The target was a bacterial PadR N-terminal domain-containing transcription regulator.

Target sequence: MATAVPALSYTGLFVLQALERGHRFGFDIMDVTGLPSGTIYPALRRLEALALVRSDWEPNHRAREEGRPRRRYYELTPAGRRRLGEAEVRYRALGRLFARRSSS

Starting antibody Fv, numbered sequentially along its heavy (H:) and light (L:) chains: VH: QVQLVQSGAEVKKPGSSVKVSCKASGYTFTNYFINWVRQAPGQGLEWMGRVYLKSGNTDYAEKFKKRVTITADKSTSTAYMELSSLRSEDTAVYYCARMQLLPVPRNYWGQGTLVTVSS VL: EIVLTQSPDFQSVTPKEKVTITCSANSALLYVYWYQQKPDQSPKLWVHGTSRLASGVPSRFSGSGSGTDFTLTINSLEAEDAATYYCHHTQDHPRTFGGGTKVEIK

Backbone model:
Amino acid sequence: MATAVPALSYTGLFVLQALERGHRFGFDIMDVTGLPSGTIYPALRRLEALALVRSDWEPNHRAREEGRPRRRYYELTPAGRRRLGEAEVRYRALGRLFARRSSS
Amino acid sequence: QVQLVQSGAEVKKPGSSVKVSCKASGYTFTNYFINWVRQAPGQGLEWMGRVYLKSGNTDYAEKFKKRVTITADKSTSTAYMELSSLRSEDTAVYYCARMQLLPVPRNYWGQGTLVTVSS
Amino acid sequence: EIVLTQSPDFQSVTPKEKVTITCSANSALLYVYWYQQKPDQSPKLWVHGTSRLASGVPSRFSGSGSGTDFTLTINSLEAEDAATYYCHHTQDHPRTFGGGTKVEIK
Repeated sequence: MATAVPALSYTGLFVLQALERGHRFGFDIMDVTGLPSGTIYPALRRLEALALVRSDWEPNHRAREEGRPRRRYYELTPAGRRRLGEAEVRYRALGRLFARRSSS
Repeated sequence: QVQLVQSGAEVKKPGSSVKVSCKASGYTFTNYFINWVRQAPGQGLEWMGRVYLKSGNTDYAEKFKKRVTITADKSTSTAYMELSSLRSEDTAVYYCARMQLLPVPRNYWGQGTLVTVSS
Repeated sequence: EIVLTQSPDFQSVTPKEKVTITCSANSALLYVYWYQQKPDQSPKLWVHGTSRLASGVPSRFSGSGSGTDFTLTINSLEAEDAATYYCHHTQDHPRTFGGGTKVEIK
């Protein structure tokens, strides 16, 4: 039986890359990727449904120390990290774009 | 070509407020944040907060939360930063910036706005 | 909040010699970013993703590091490299900058 792993969309790739780099809150992911909320949050929900991302609320003590409401954070799962690695190989032209101009 | 163009230098008295504008050109979309960063003379860079242009949603550094109001007018692609209850230590250059870093950096800074607070 | 501590604050270096700037974080970071700023100019993104040079940055620059310790290196200092360099993170709220390292030509 052959099992195919669906290709990540460009949006999915960018969200996973942001998470891999430690950007765990929706506003941070939006800011560093330049993708809008109407794109980011549906992507996060879909990736979580695929078990590539997990989410939870930040600890109460941290929000209390900073005097603000708790925020939802997102993290890569082990499956998400593996899937990101596979997707980056598939999108080598994009990876070249991301790595370009190390000198000019 | 993206440009962020800021309003001109201002001289203010302690206790007053200042409102600095930052107009984005070269874009037809407002789906990004404008960040505000200040730099006192001879000092380092200090992140103040940001606004999502399309929605006006904001996020502030705790240090400034009680005195700063960052707003957006998506119809003109303009962000505003208002700092109230000014003190002499608020003398600084105030920058707006788009600080996109992924997947490739699109990092654009305004020219800076000098705000001088003197009695 | 994540505090970035740069060392040294100031460095005067003979042309063509190596410059090393360090950035230490009070908690682990996956990546740091480096900005270059010349007097009376806006900061410029110089290095992103710890080690990736921004467009137009000469190959004599390199970035490295992991965990809490990161380095910006200029292998052979040129006059145009005299500037202040800031490390930066966006991993947690609020995003912060290091205190800066001013590099001058001796």

Every structure and binding verdict here is a prediction from a model, not a measurement.

## Design 1: H:101 and H:102

The predicted binding call for H: leucine 101 to valine with H: leucine 102 to threonine was a large loss. In the starting design, both CDR-H3 leucines hydrogen-bonded backbone to backbone with the target's Val32, and H:Leu102 nestled among target Gln17, Ala18, Arg21, Val32 and Thr33. The variant could not be placed reliably. Shorter, beta-branched side chains may have fitted this helical surface poorly.

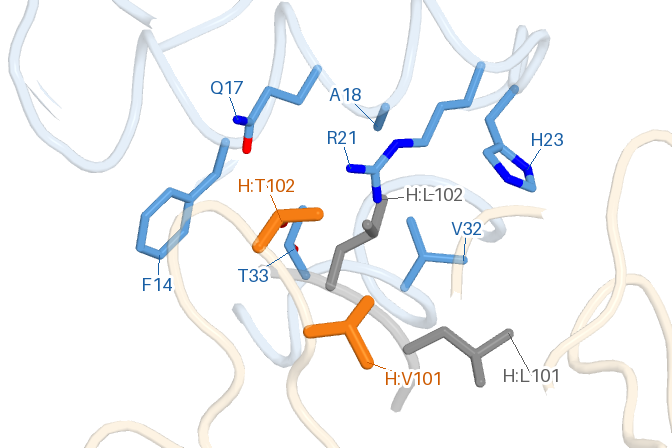
H: leucine 101 to valine and H: leucine 102 to threonine near target Ala18, Arg21 and Val32, with old side chains gray, new ones orange and target residues blue. The close-ups each come from a single predicted structure, whose polar contacts are dashed; the text follows the consensus of the predictions, so the two can differ.

## Design 2: H:31 and H:102

As a result of H: asparagine 31 to serine and H: leucine 102 to serine, predicted affinity fell sharply. H:Asn31 had rested against target Pro36. The new binding mode was uncertain, but a small, polar serine probably could not replace the nonpolar surface of H:Leu102.

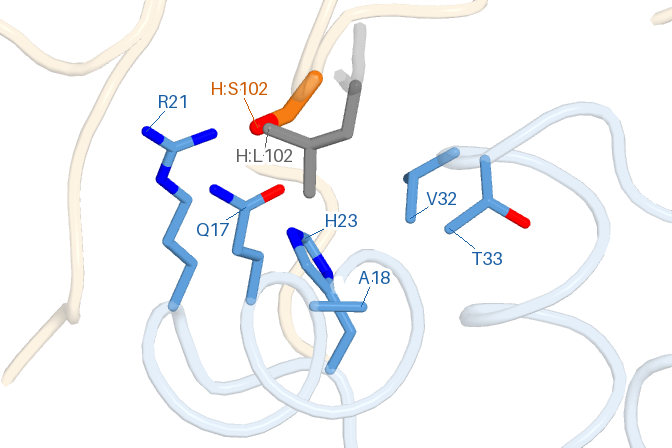
H: leucine 102 to serine, overlaid on the earlier pose, near target Gln17, Ala18 and Val32.

## Design 3: H:102 and L:95

Swapping H: leucine 102 to tyrosine and L: arginine 95 to glycine was predicted to strongly disfavor complex formation. No trustworthy pose emerged. Tyrosine may have been too bulky for the leucine's niche, while glycine could not keep the salt bridge from L:Arg95 to target Asp31.

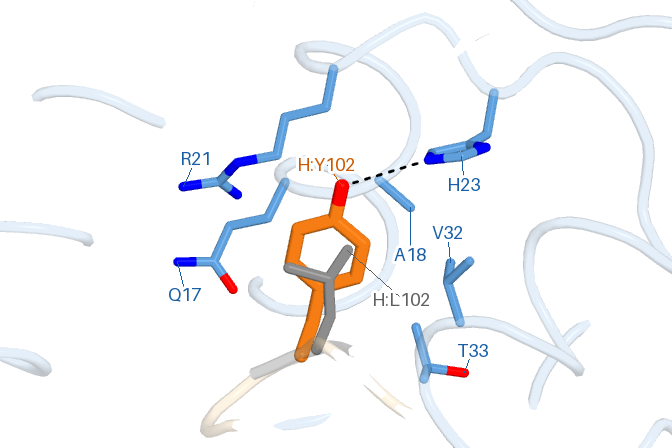
H: leucine 102 to tyrosine beside target Ala18, Arg21 and Val32.

## Design 4: H:102 and H:103

With H: leucine 102 to histidine and H: proline 103 to threonine, modeled binding came out far weaker than for the incumbent, still the starting design. H:Pro103 had leaned on target Phe14. The pose was unresolved, but both swaps added polarity at hydrophobic contacts, and losing proline may have loosened the loop.

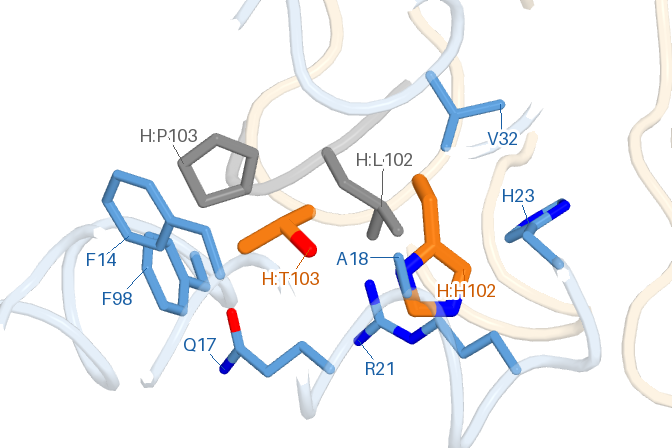
H: leucine 102 to histidine and H: proline 103 to threonine, overlaid on the earlier pose, near target Phe14 and Val32.

## Design 5: H:33 and L:92

For H: phenylalanine 33 to lysine with L: aspartate 92 to glycine, the computed call was a heavy loss. H:Phe33, in CDR-H1, had covered target Phe27, Met30 and Asp31, and L:Asp92 had paired with target Arg62. The model found no dependable placement. Charge on a largely greasy patch and a forfeited salt bridge were both plausible costs.

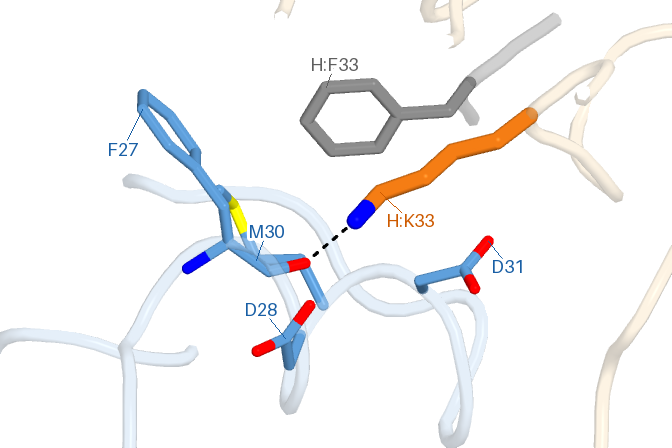
H: phenylalanine 33 to lysine near target Phe27, Met30 and Asp31.

## Design 6: H:101 and L:92

Following H: leucine 101 to lysine and L: aspartate 92 to threonine, expected affinity decreased. Lysine could in principle keep the backbone bond to target Val32, whereas threonine lacked the charge to pair with target Arg62. With the pose in doubt, the cause stayed open.

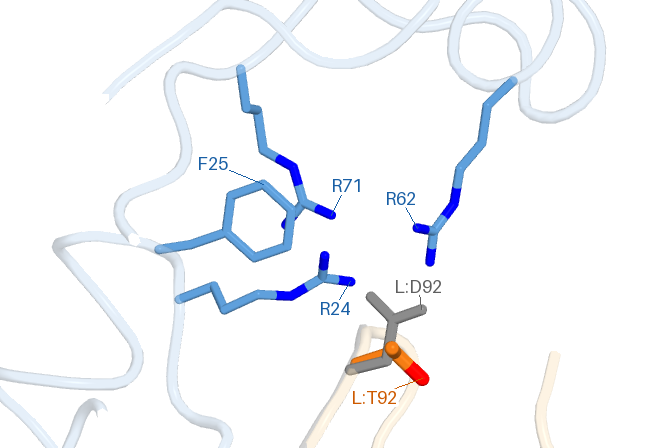
L: aspartate 92 to threonine, overlaid on the earlier pose, near target Arg62 and Arg71.

## Design 7: H:102 and L:92

Changing H: leucine 102 to glycine and L: aspartate 92 to glutamine likely disfavored complex formation, and by a wide margin. Again the pose was unreliable. Glycine offered no side chain to the niche around target Ala18, and glutamine neutralized the partner of target Arg62.

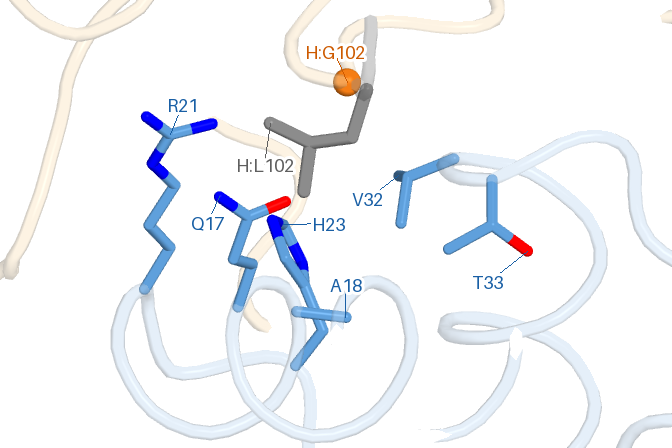
H: leucine 102 to glycine, overlaid on the earlier pose, near target Ala18, Arg21 and Val32.

## Design 8: L:30 and L:31

With L: leucine 30 to lysine and L: tyrosine 31 to glutamate, predicted binding came out stronger than for the incumbent. Both old CDR-L1 residues had touched target Arg21, and the tyrosine also met Glu20. L:Glu31 now formed a salt bridge with Arg21, while L:Lys30 lay along Arg21 and Gly22, though near the like-charged target Arg81.

Elsewhere, H:Asp59 gained a salt bridge to target Arg71, and L:Tyr33 a hydrogen bond to target His23. Charge pairing was a plausible reason for the gain, though neither swap was tested alone. This design became the incumbent.

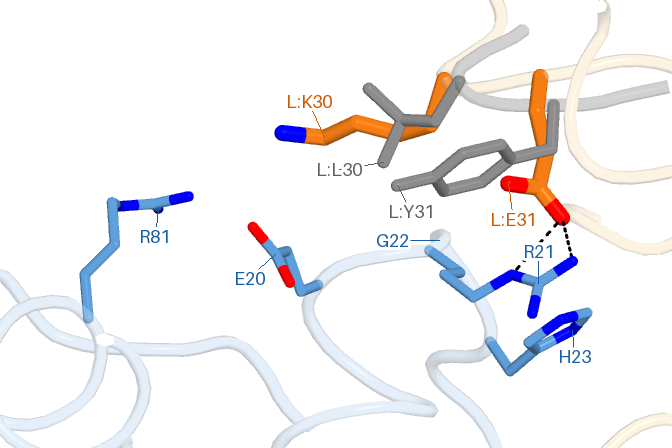
L: leucine 30 to lysine and L: tyrosine 31 to glutamate near target Glu20, Arg21 and Arg81.

## Design 9: H:31 and H:33

The modeled verdict on H: asparagine 31 to aspartate with H: phenylalanine 33 to asparagine was a large loss. In the incumbent, H:Asn31 only grazed target Gly34 and Pro36, whereas H:Phe33 sat against target Phe27, Met30 and Asp31. No convincing pose was found, but as in design 5, a polar residue at H:33 seemed a poor match for that patch.

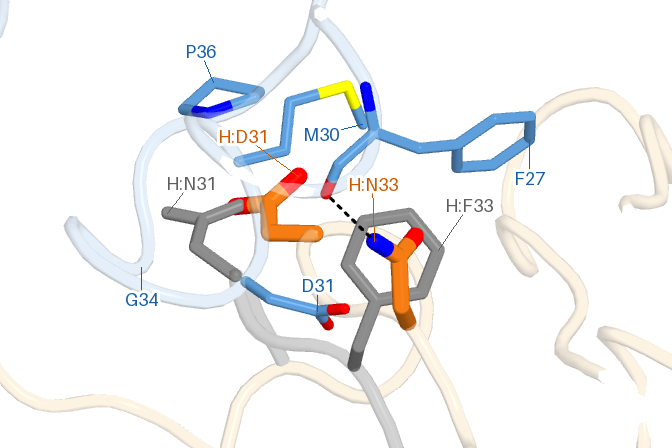
H: asparagine 31 to aspartate and H: phenylalanine 33 to asparagine near target Phe27, Met30 and Pro36.

## Design 10: H:52 and H:57

After H: tyrosine 52 to valine and H: asparagine 57 to glycine, predicted affinity held about level. In CDR-H2, H:Val52 traded the tyrosine's contacts with target Met30 and Pro36 for one with Phe27, which H:Gly57 now only brushed. H:Asp59 and L:His93 lost their polar links to target Arg71. The contacts did not explain why this cost so little, and the incumbent stayed.

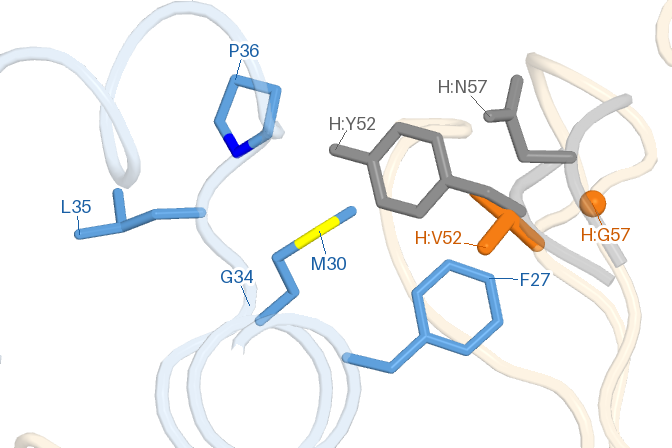
H: tyrosine 52 to valine and H: asparagine 57 to glycine near target Phe27, Met30 and Pro36.

## Design 11: H:33 and L:91

Together, H: phenylalanine 33 to valine and L: glutamine 91 to proline likely favored complex formation. H:Val33 still reached target Phe27, Met30 and Asp31, and L:Pro91 extended the glutamine's contact with target Gly22 to His23.

H:Tyr52 gained contact with target Phe27 and a hydrogen bond to the Ser37 backbone, perhaps because the smaller valine left it room. H:Asn57 let go of Phe27, and L:Tyr33 and L:Thr90 lost hydrogen bonds to His23. Both swaps were carried into the new incumbent.

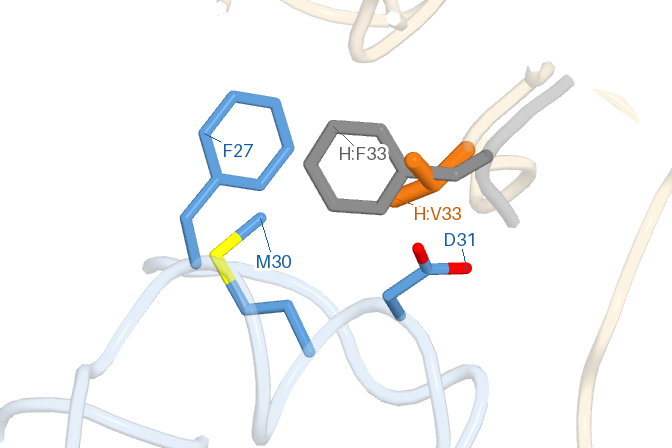
H: phenylalanine 33 to valine against target Phe27, Met30 and Asp31.

## Design 12: H:101 and L:30

With H: leucine 101 to arginine and L: lysine 30 to arginine, computed binding came out weaker than for the incumbent. H:Arg101 kept the backbone bond and contact with target Val32. L:Arg30 stayed on target Arg21 and added a hydrogen bond to the Glu20 backbone. These contacts did not account for the decline, though design 6 had also paired a positive charge at H:101 with a predicted loss.

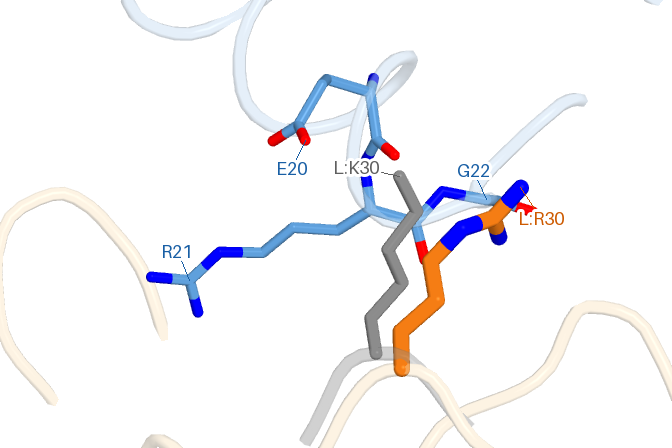
L: lysine 30 to arginine, with the old binder overlaid on the new pose, near target Glu20, Arg21 and Gly22.

## Design 13: H:33 and L:31

The predicted call for H: valine 33 to phenylalanine with L: glutamate 31 to tyrosine, both returns to starting residues, was a steep loss. L:Tyr31 hydrogen-bonded to target Glu20 but gave up the salt bridge to Arg21. H:Phe33 touched the same residues as valine, yet H:Tyr52 lost its bond to the target Ser37 backbone. This supported the earlier readings without separating the two swaps.

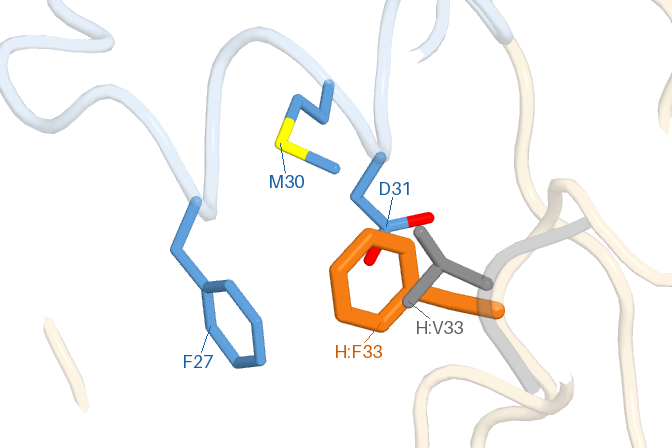
H: valine 33 to phenylalanine against target Phe27, Met30 and Asp31.

## Design 14: H:59 and L:91

As a result of H: aspartate 59 to tryptophan and L: proline 91 to asparagine, modeled affinity dropped greatly. H:Trp59 spread across target Phe25, Phe27 and Arg71 but surrendered the salt bridge to Arg71. L:Asn91 only skimmed target Gly22 and Arg24, losing proline's contact with His23. Extra aromatic surface and restored hydrogen bonds from L:Tyr33 and L:Thr90 to His23 apparently could not compensate.

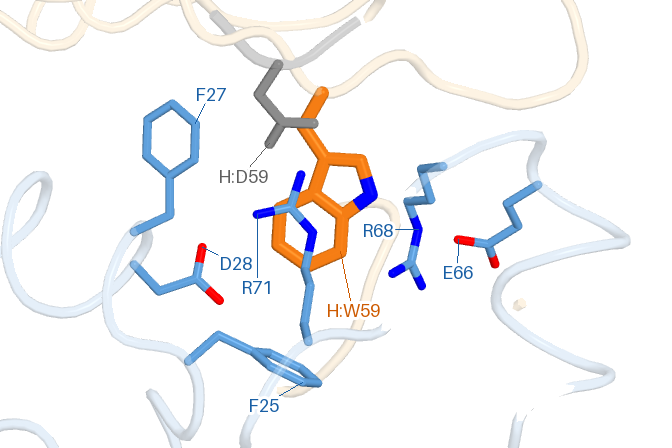
H: aspartate 59 to tryptophan near target Phe25, Phe27 and Arg71.

## Design 15: H:50 and L:91

Swapping H: arginine 50 to lysine and L: proline 91 to arginine likely left complex formation about unchanged. H:Lys50 preserved the salt bridges to target Asp28 and Asp31 without arginine's close approach to the like-charged target Arg71. However, L:Arg91 kept only the target Gly22 contact, and H:Asp59 came close to target Asp28. Benefits and costs may have canceled, and the incumbent stayed.

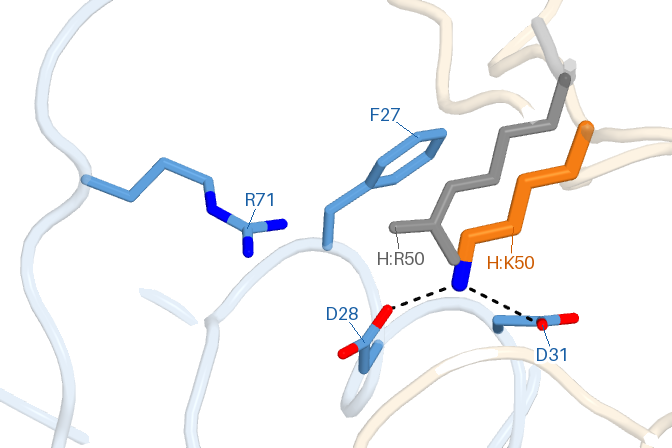
H: arginine 50 to lysine among target Phe27, Asp28, Asp31 and Arg71.

## Design 16: H:50 and H:102

With H: arginine 50 to tyrosine and H: leucine 102 to aspartate, expected binding came out much weaker than for the incumbent. The variant had no credible pose. Tyrosine could not form salt bridges with target Asp28 and Asp31, and aspartate brought charge where leucine had met target Gln17, Ala18 and Thr33. Either could have been damaging.

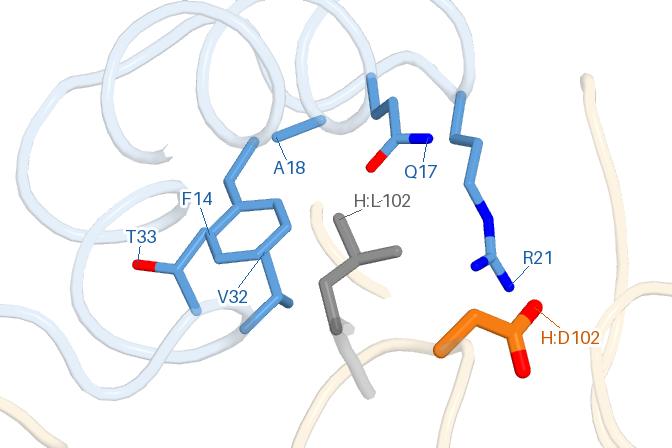
H: leucine 102 to aspartate, overlaid on the earlier pose, near target Gln17, Ala18 and Thr33.

## Design 17: H:50 and L:95

For H: arginine 50 to serine with L: arginine 95 to lysine, the computed call was a loss. Both arginines had bridged to target Asp28 and Asp31. H:Ser50 retained only contact with target Phe27, and L:Lys95 paired with Asp31 alone. Asp28 thus lost these positive partners and had H:Asp59 nearby, a plausible electrostatic penalty.

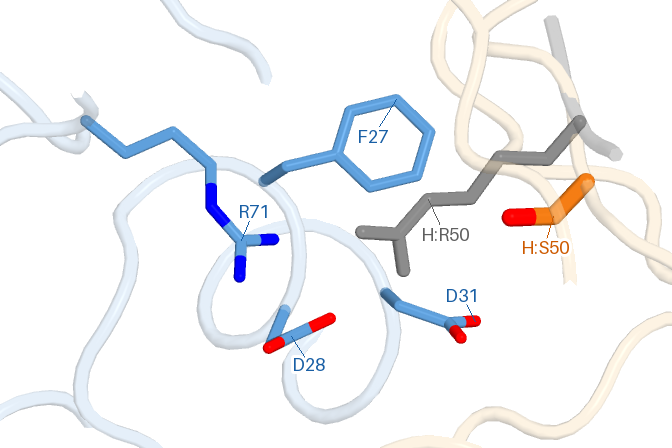
H: arginine 50 to serine near target Phe27, Asp28 and Asp31.

## Design 18: H:50 and H:98

Following H: arginine 50 to lysine and H: arginine 98 to lysine, predicted affinity increased. As in design 15, H:Lys50 held both target aspartates and avoided crowding target Arg71, but this time L:Pro91 remained. H:Lys98, like the arginine before it, scarcely reached target Gly34.

H:Asn57 regained target Phe27 and L:Lys30 no longer sat close to target Arg81, although H:Leu102 lost contact with target Gln17 and Thr33. Reduced repulsion may have helped, but an indirect effect of H:Lys98 could not be excluded. Both swaps were kept.

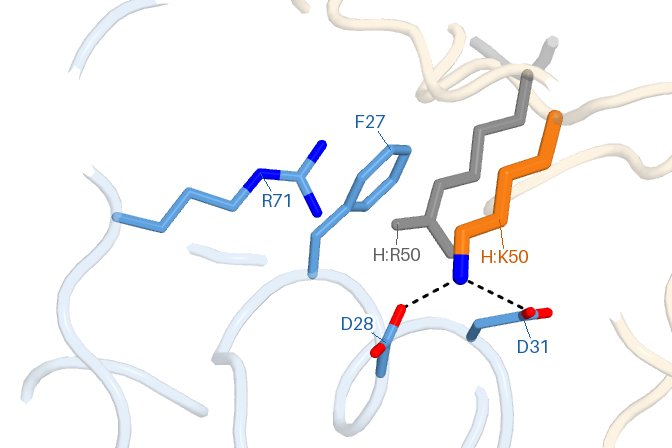
H: arginine 50 to lysine beside target Phe27, Asp28, Asp31 and Arg71.

## What the target wants

Design 18 was the best overall, with a confidently modeled interface and far stronger predicted binding than the start. It carried H:Val33, H:Lys50, H:Lys98, L:Lys30, L:Glu31 and L:Pro91.

Final sequence: VH: QVQLVQSGAEVKKPGSSVKVSCKASGYTFTNYVINWVRQAPGQGLEWMGKVYLKSGNTDYAEKFKKRVTITADKSTSTAYMELSSLRSEDTAVYYCAKMQLLPVPRNYWGQGTLVTVSS VL: EIVLTQSPDFQSVTPKEKVTITCSANSALKEVYWYQQKPDQSPKLWVHGTSRLASGVPSRFSGSGSGTDFTLTINSLEAEDAATYYCHHTPDHPRTFGGGTKVEIK

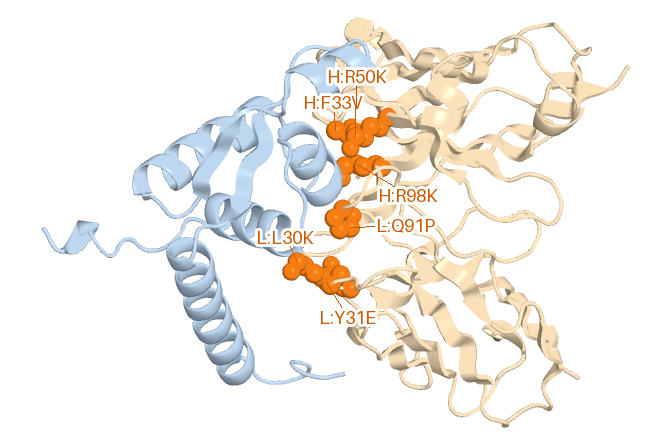
The final complex, with the target pale blue, the binder pale orange and side chains that differ from the start as orange spheres.

The predictions favored keeping H:Leu101, H:Leu102 and H:Pro103, with backbone bonds to target Val32 and nonpolar contact around target Ala18 and Phe14. Every design replacing H:Leu102, whether with something smaller, aromatic or charged, fared far worse, though each included a second swap.

On the helix bearing target Phe27, Asp28, Met30 and Asp31, they favored a compact hydrophobic residue at H:33 and positive charges at H:50 and L:95, with lysine and arginine respectively in the best design. On the light-chain side, they favored glutamate at L:31 facing target Arg21, lysine beside it at L:30, and proline at L:91 against the target's Gly22–His23 loop. H:52 and H:57 tolerated smaller residues.

Since swaps always came in pairs, the warnings are inferences too. The predictions argued against polar residues at H:33 or H:102, positive charge at H:101, trading H:Asp59 for aromatic bulk, and stripping the target's Asp28 and Asp31 of their positive partners.